# Fitting a minibinder to autophagy-related protein 101

A surface where helices meet an exposed strand sets a binder a mixed chemical problem. The strand's backbone offers hydrogen bonds, nonpolar side chains invite burial, and charged groups around them need either partners or water. Such a site on molluscan autophagy-related protein 101 was the target of a 63-residue minibinder with four strands.

Target sequence: MNARSQVIQLTVEGRQIEEVVLGLFHTILLNRTTGKHNYTKDRNFTIGSLAVQDIDCDFLDFTYVKIVSKELDAYLKKEVSQFRDMLRHSEGQQSGQIMLEFYRKQRNRWLFQGDVFPWEVWSLKLDIINLSTENERSEFKEKLSHQVMDKVFYILDVINRHEYVPSTPPKEDEELVYDTSFTDIQPYLFRVS

Starting binder: MDDDDDDDGDALLIVKRRKSDGNELIIVQVFDDDDDDDDDETVIEVYERRGDELTLIETRVIR

This is the structural model for those sequences.
């Protein structure tokens, strides 16, 4: 079974890299994360509340909603800052890709460490533009903010088509589909690369 | 916009964009209204905010 793969390509200024990536990744994660599952029976459960917070961008005319989680914040900040630093320190033509991948595991192969099965991959391909004047930066900021909102529409349209999302597992298989290590949230297993 | 959160149907602001005229465009996703519905329907609402006025300008249903 091949993973469903989506590619989003944008041109951004170096100062906008983190906000674009985090804004799009949190939009994706909002649709792939719940509060903690509280099982009442093998396949029946209730779901705890998911805490969220508005984030106003400094370099975009854009506010996005992030999931309130210390562990998620630390993980995403590390990965996205490393990606930003790689792109901002390159000379010449600057482009790069960062991915958010959702996967599942098989119980009979957890000892092998390599038996993960991606089912959804989001690739952000960023090209870096350098602008010389504040008028150019202001016009580009407005244009990019519009484009980011268009990408949010695209994400919401795709991510809410459910035919490839793993079925809810029984309790003993919960950790094969979800990351149960978070304190207050329960995302599908995911990684950034 | 926090003024219209009577929380029927678990609606969540997803993003907000400020336009050059000072107005805002807001995307809201209505998450499942619970229960075991398998219709795969998701509702996206788009609002425009003009000062204190909030106007629904688009509804998208995703199946």
């Amino acid at each position: 079974m091949n993973a469903r793969s989506q590619v989003i390509q944008l041109t951004v200024e170096g100062r906008q890299i983190e906000e674009v990536v985090l804004g799009l990744f949190h939009t994706i994660l909002l649709n792939r994360t719940t509060g903690k599952h509280n099982y009442t029976k093998d396949r029946n459960f209730t779901i705890g509340s998911l805490a969220v917070q508005d984030i106003d961008c400094d370099f975009l005319d854009f506010t996005y909603v992030k999931i309130v989680s210390k562990e998620l914040d630390a993980y995403l900040k590390k990965e996205v800052s490393q990606f930003r630093d790689m792109l901002r320190h390159s000379e010449g033509q600057q482009s790069g890709q960062i991915m958010l991948e959702f996967y599942r595991k098989q119980r009979n192969r957890w000892l092998f460490q390599g038996d993960v099965f991606p089912w959804e991959v989001w690739s952000l391909k960023l090209d870096i533009i350098n602008l010389s004047t504040e008028n150019e930066r202001s016009e580009f900021k407005e244009k990019l903010s519009h484009q980011v909102m268009d990408k949010v529409f695209y994400i919401l349209d795709v991510i809410n088509r459910h035919e490839y999302v793993p079925s809810t597992p029984p309790k003993e298989d919960e950790e094969l589909v979800y990351d149960t290590s978070f304190t207050d949230i329960q995302p599908y297993l995911f990684r950034v690369s | 916009m926090d003024d219209d959160d009577d929380d029927d149907g678990d609606a969540l602001l997803i993003v907000k964009r400020r336009k050059s005229d000072g107005n805002e465009l807001i995307i809201v996703q209505v998450f499942d209204d619970d229960d075991d519905d398998d219709d795969d329907e998701t509702v996206i609402e788009v609002y425009e905010r003009r000062g204190d006025e909030l106007t629904l300008i688009e509804t998208r249903v995703i199946r």

Every structure and effect described here was computed, and none was confirmed by experiment. A script chose the edits, and each step was compared with the best design so far.

## Step 1: K to S at position 16

Binder K16, in the first strand, lay against target T63 and shared backbone hydrogen bonding with it. Serine here was a probable impairment, and a large one. No reliable binding pose emerged. Serine keeps the same backbone, so the loss may reflect lysine's length or charge.

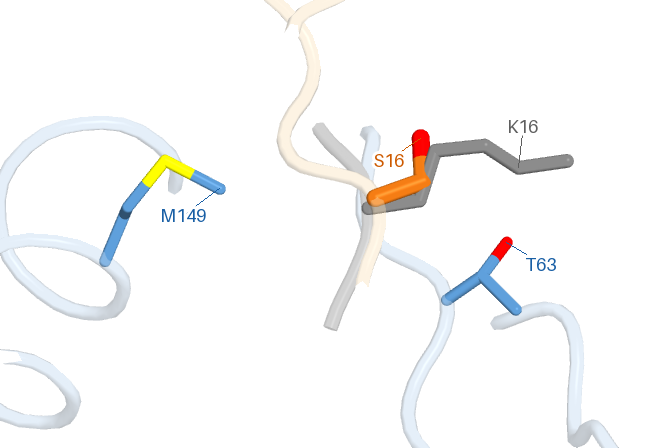
K to S at position 16, overlaid on the earlier pose near T63 and M149, with the old side chain gray, the new one orange and target residues blue. Dashes in these pictures mark polar contacts in a single prediction; a bond that most other predictions lack is treated as absent in the text.

## Step 2: D to L at position 40 and I to H at position 62

The binder's loop residue D40 touched target H162, while its I62, in the fourth strand, rested on D157 and N160. Predicted affinity went down, and the complex could not be modelled with confidence. Neither edit could be blamed individually.

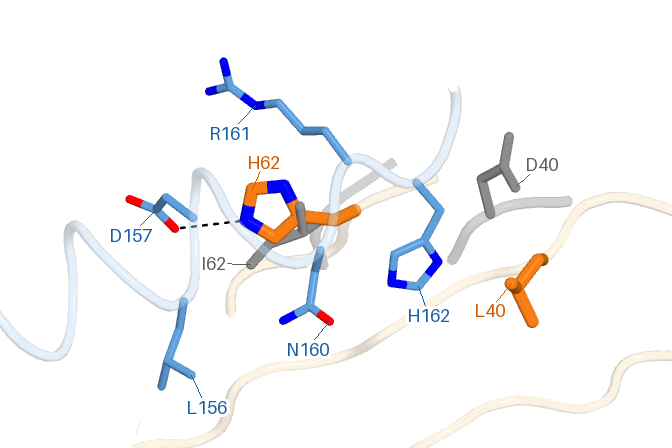
D to L at position 40 and I to H at position 62, near target D157, N160 and H162.

## Step 3: L to A at position 13 and I to N at position 44

Binder L13 only grazed target D54 and V65, while I44, in the third strand, leaned on target L156. The variant showed a large predicted affinity loss and had no dependable pose. Placing a polar amide against leucine may have been costly, though the alanine could also have contributed.

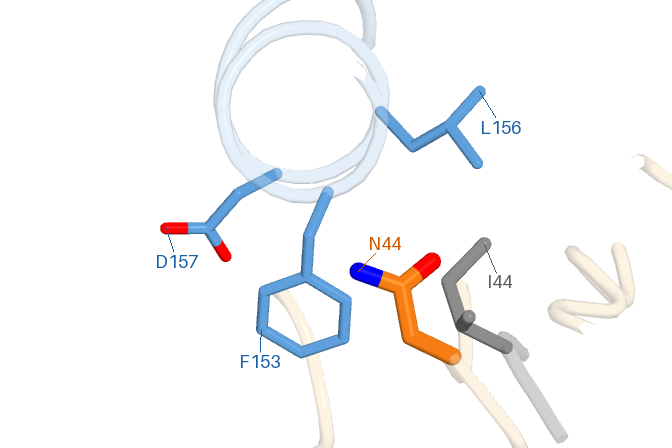
I to N at position 44, near target F153, L156 and D157.

## Step 4: R to E at position 17

Binder R17, in the first strand, lay along the target's helical residues S145, H146 and M149. The bottom line was improved predicted binding, and this became the best design so far.

Glutamate kept those contacts and added a hydrogen bond to H146, a plausible source of the gain, since a carboxylate is a good acceptor for histidine. The strand's other contacts also shifted: binder L13 settled against target T27, L30 and L156, while I14 lost its backbone bond to target V65.

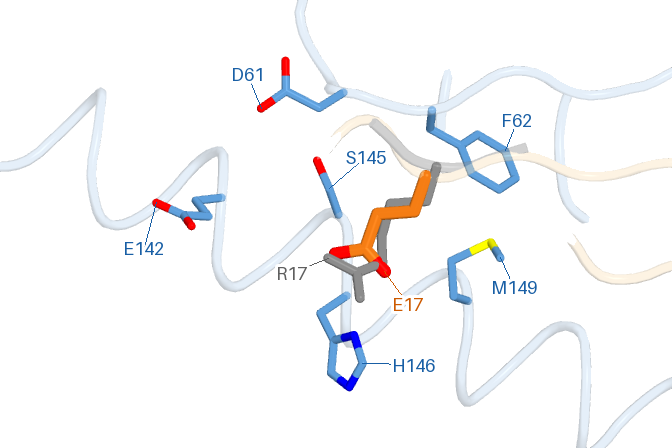
R to E at position 17, near target S145, H146 and M149.

## Step 5: E to Y at position 17 and R to N at position 60

Binder E17 held the hydrogen bond to H146, while R60, in the fourth strand, touched target F153 and formed a salt bridge with D157. Together the edits probably impaired binding severely.

Tyrosine reached target D61 but lost the H146 bond. Asparagine stayed on F153 but offered D157 only a neutral hydrogen bond. Either change could have mattered, as both removed a charged partner.

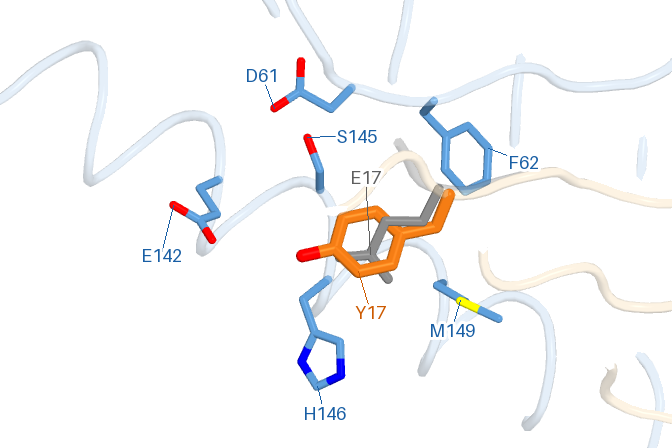
E to Y at position 17, near target D61, S145, H146 and M149.

## Step 6: R to K at position 18

Binder R18, in the first strand, formed a salt bridge with target D56 and hydrogen bonds to T63 and the L60 backbone. It also lay against D61, pairing with it backbone to backbone. Predicted affinity stayed about level, and arginine was retained.

Lysine kept only the backbone bond to D61, and binder K16 slipped off T63. The contacts did not explain this tolerance, though a positive charge near the target's aspartates may have sufficed.

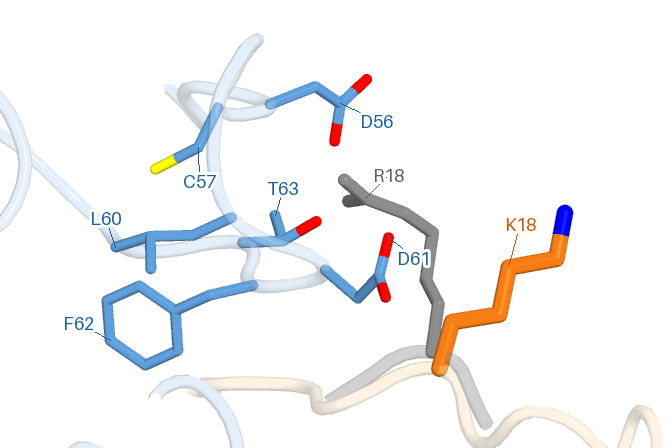
R to K at position 18, near target D56, L60, D61 and T63.

## Step 7: R to I at position 18

This edit replaced the same arginine, the partner of target D56, L60, D61 and T63. The variant suffered a large predicted affinity loss, with no trustworthy pose. Unlike lysine, isoleucine is branched and uncharged, and probably suited this acidic pocket poorly.

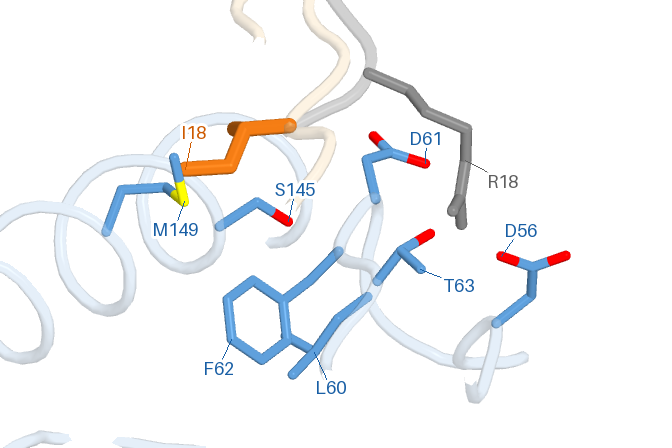
R to I at position 18, overlaid on the earlier pose near target D56, L60, D61 and T63.

## Step 8: L to N at position 12 and K to M at position 16

Binder L12 had no lasting target contact by this stage, and K16 sat against T63. The net result was far poorer predicted binding, without a convincing pose. Methionine is long but neutral, which hinted that charge mattered at position 16, although the edit at position 12 left this uncertain.

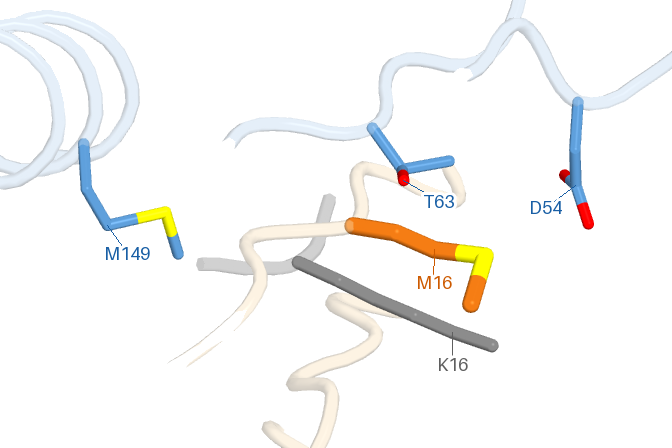
K to M at position 16, near target D54, T63 and M149.

## Step 9: K to A at position 16

Here the lysine beside target T63 was trimmed to a methyl group. This was a probable impairment, again large, and no pose was well supported. As with serine, a short neutral side chain seemed inadequate. Lost contact with T63 was unlikely to be the whole reason, since step 6 had shed it at no clear cost.

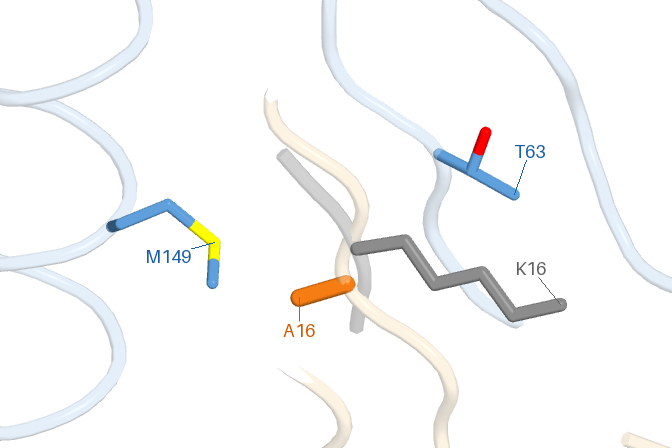
K to A at position 16, overlaid on the earlier pose near target T63 and M149.

## Step 10: L to Y at position 54 and E to R at position 58

Both residues lay in the binder's fourth strand, where L54 had no persistent target contact and E58 just brushed F153. Predicted affinity went up, and both edits were carried forward.

Y54 stayed clear of the target, while R58 settled onto F153. Arginine's flat, cationic end suits an aromatic ring, but neither edit was tested alone. Binder I14 also regained its backbone bond to V65 and its contact with L156, as L13 gave up the contacts from step 4.

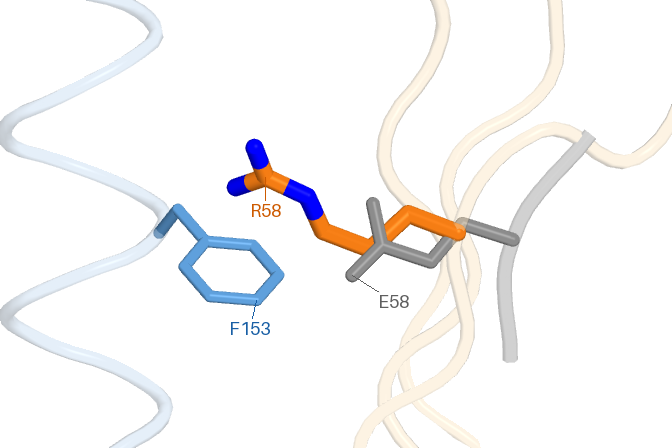
E to R at position 58, beside target F153.

## Step 11: K to E at position 16 and E to Q at position 17

Binder K16 lay on target T63, and E17 was hydrogen-bonded to H146. The variant gave a large loss in predicted affinity and could not be placed reliably. Reversing the charge at position 16 may have been unfavorable near the target's aspartates, though neutralizing position 17 could have added to the cost.

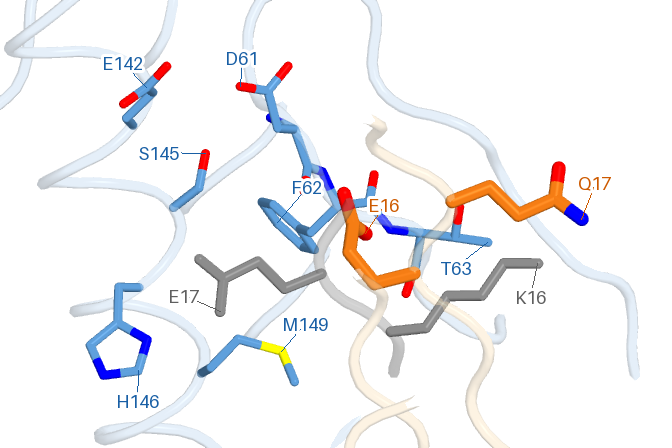
K to E at position 16 and E to Q at position 17, overlaid on the earlier pose near target T63 and H146.

## Step 12: I to M at position 14 and V to A at position 15

In the first strand, binder I14 touched target L156 and bonded to the V65 backbone, while V15 contacted Y64, M149 and V152. On balance, predicted binding improved, and both edits joined the best design so far.

Methionine reached L30 as well as L156, although the V65 bond disappeared. Alanine kept M149 and V152 and exchanged Y64 for F62. A flexible side chain beside a small one may have fitted this nonpolar surface better than two branched ones, but their contributions were not separated.

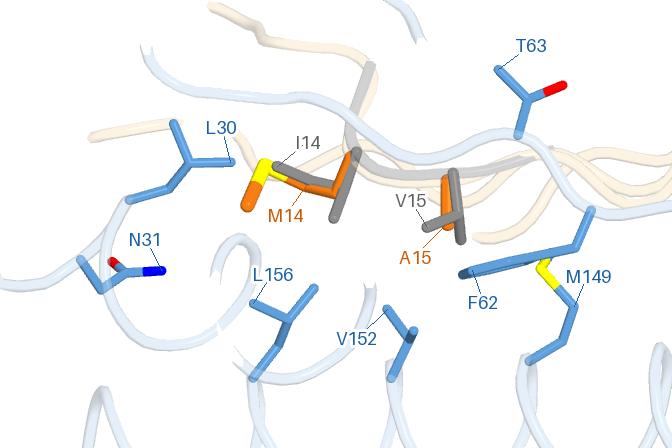
I to M at position 14 and V to A at position 15, near target L30, F62, M149, V152 and L156.

## Step 13: R to K at position 60

Binder R60 touched F153 and paired with D157, but sat close to the like charge of target R161. Lysine was a probable wash and was not kept. It preserved the ring contact and salt bridge without the close approach to R161, suggesting that either cation could serve.

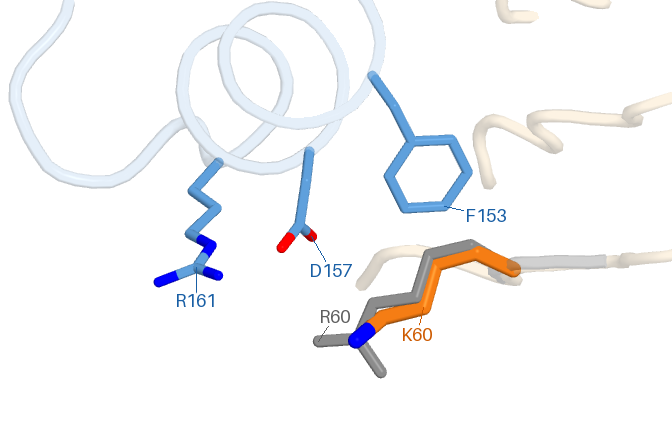
R to K at position 60, near target F153, D157 and R161.

## Step 14: D to E at position 3

Binder D3, in the acidic N-terminal loop, had no regular contact with the target. Predicted affinity was essentially flat, and aspartate stayed. Glutamate also found no partner, so a slightly longer acid probably changed little.

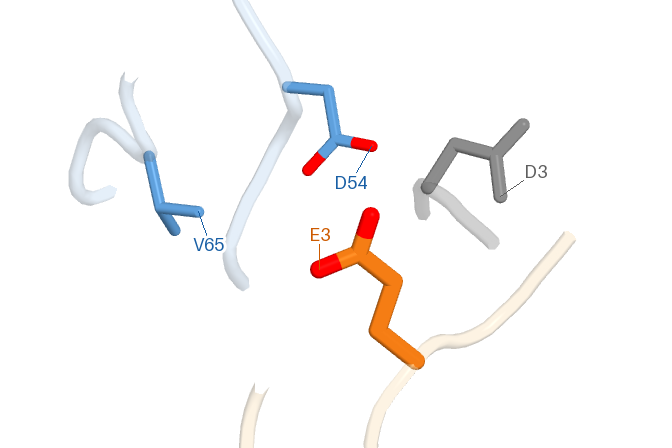
D to E at position 3, with the old binder overlaid on the new pose and target D54 and V65 shown.

## Step 15: R to K at position 18 and I to L at position 27

Binder R18 now bonded to the target backbone at C57 and F62 in addition to its earlier partners. I27, in the second strand, rested on M149, V152 and F153. The variant showed a predicted affinity loss and was set aside.

Lysine again kept only the backbone bond to D61, while leucine touched the same residues as isoleucine. Leucine's shape may have fitted less well, or arginine's wider network may have mattered more than in step 6.

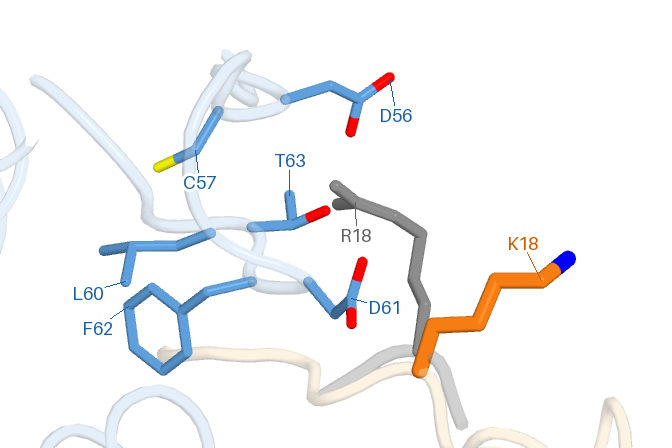
R to K at position 18, near target D56, C57, L60, D61, F62 and T63.

## Step 16: R to A at position 18

This edit removed the side chain that linked the binder to target D56, T63 and the backbone of the loop between them. The upshot was far poorer predicted binding, with no credible pose. Together with the isoleucine and lysine results, this suggested that the pocket needed a long, positive side chain.

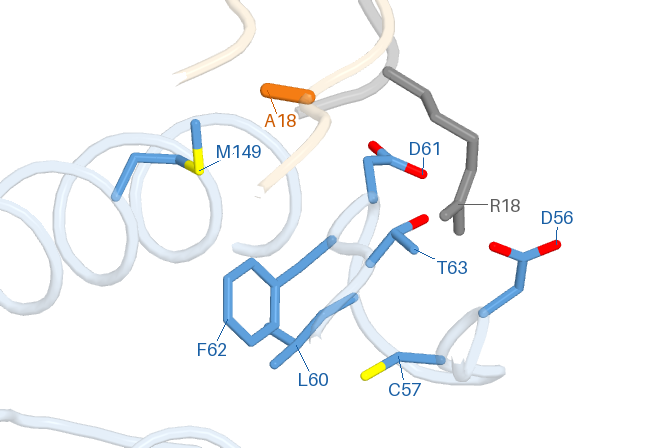
R to A at position 18, overlaid on the earlier pose near target D56, C57, L60, D61, F62 and T63.

## The final design

The best design overall came from step 12 and carried M14, A15, E17, Y54 and R58. Its predicted binding was far better than the starting design's, and its interface was modelled with confidence.

Final binder: MDDDDDDDGDALLMAKERKSDGNELIIVQVFDDDDDDDDDETVIEVYERRGDEYTLIRTRVIR

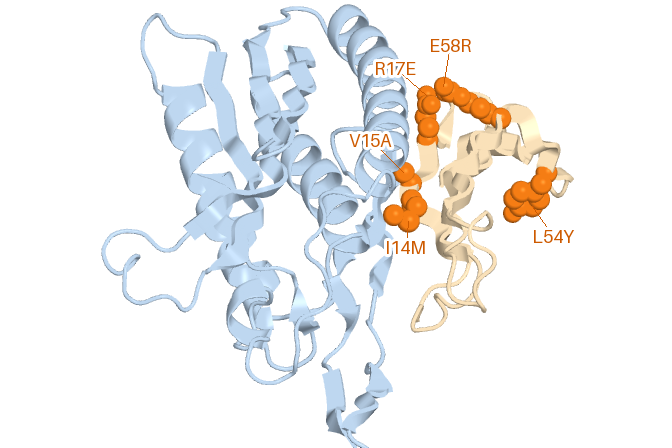
The whole final complex, with the target pale blue, the binder pale orange and side chains that differ from the start as orange spheres.

## What this target wants from a binder

The predictions favored an interface built on binder positions 14 to 18, with backbone pairing to target D61 and T63. They favored lysine at 16, glutamate at 17 facing H146, and arginine at 18 in the acidic pocket, where lysine was tolerated as a lone edit. Methionine at 14 and alanine at 15 were favored as a pair against the nonpolar surface.

Binder L25, I27, I44 and V46 covered the target's helical face from M149 to L156, although this patch was only lightly tested. Along its edge, the predictions accepted either arginine or lysine at 60 near D157, and favored arginine at 58 on F153, tested only together with Y54.

The clearest changes to avoid were small neutral residues at 16 and uncharged, nonpolar ones at 18. Paired edits also cautioned, less firmly, against making position 44 polar or removing the charges at 17 and 60.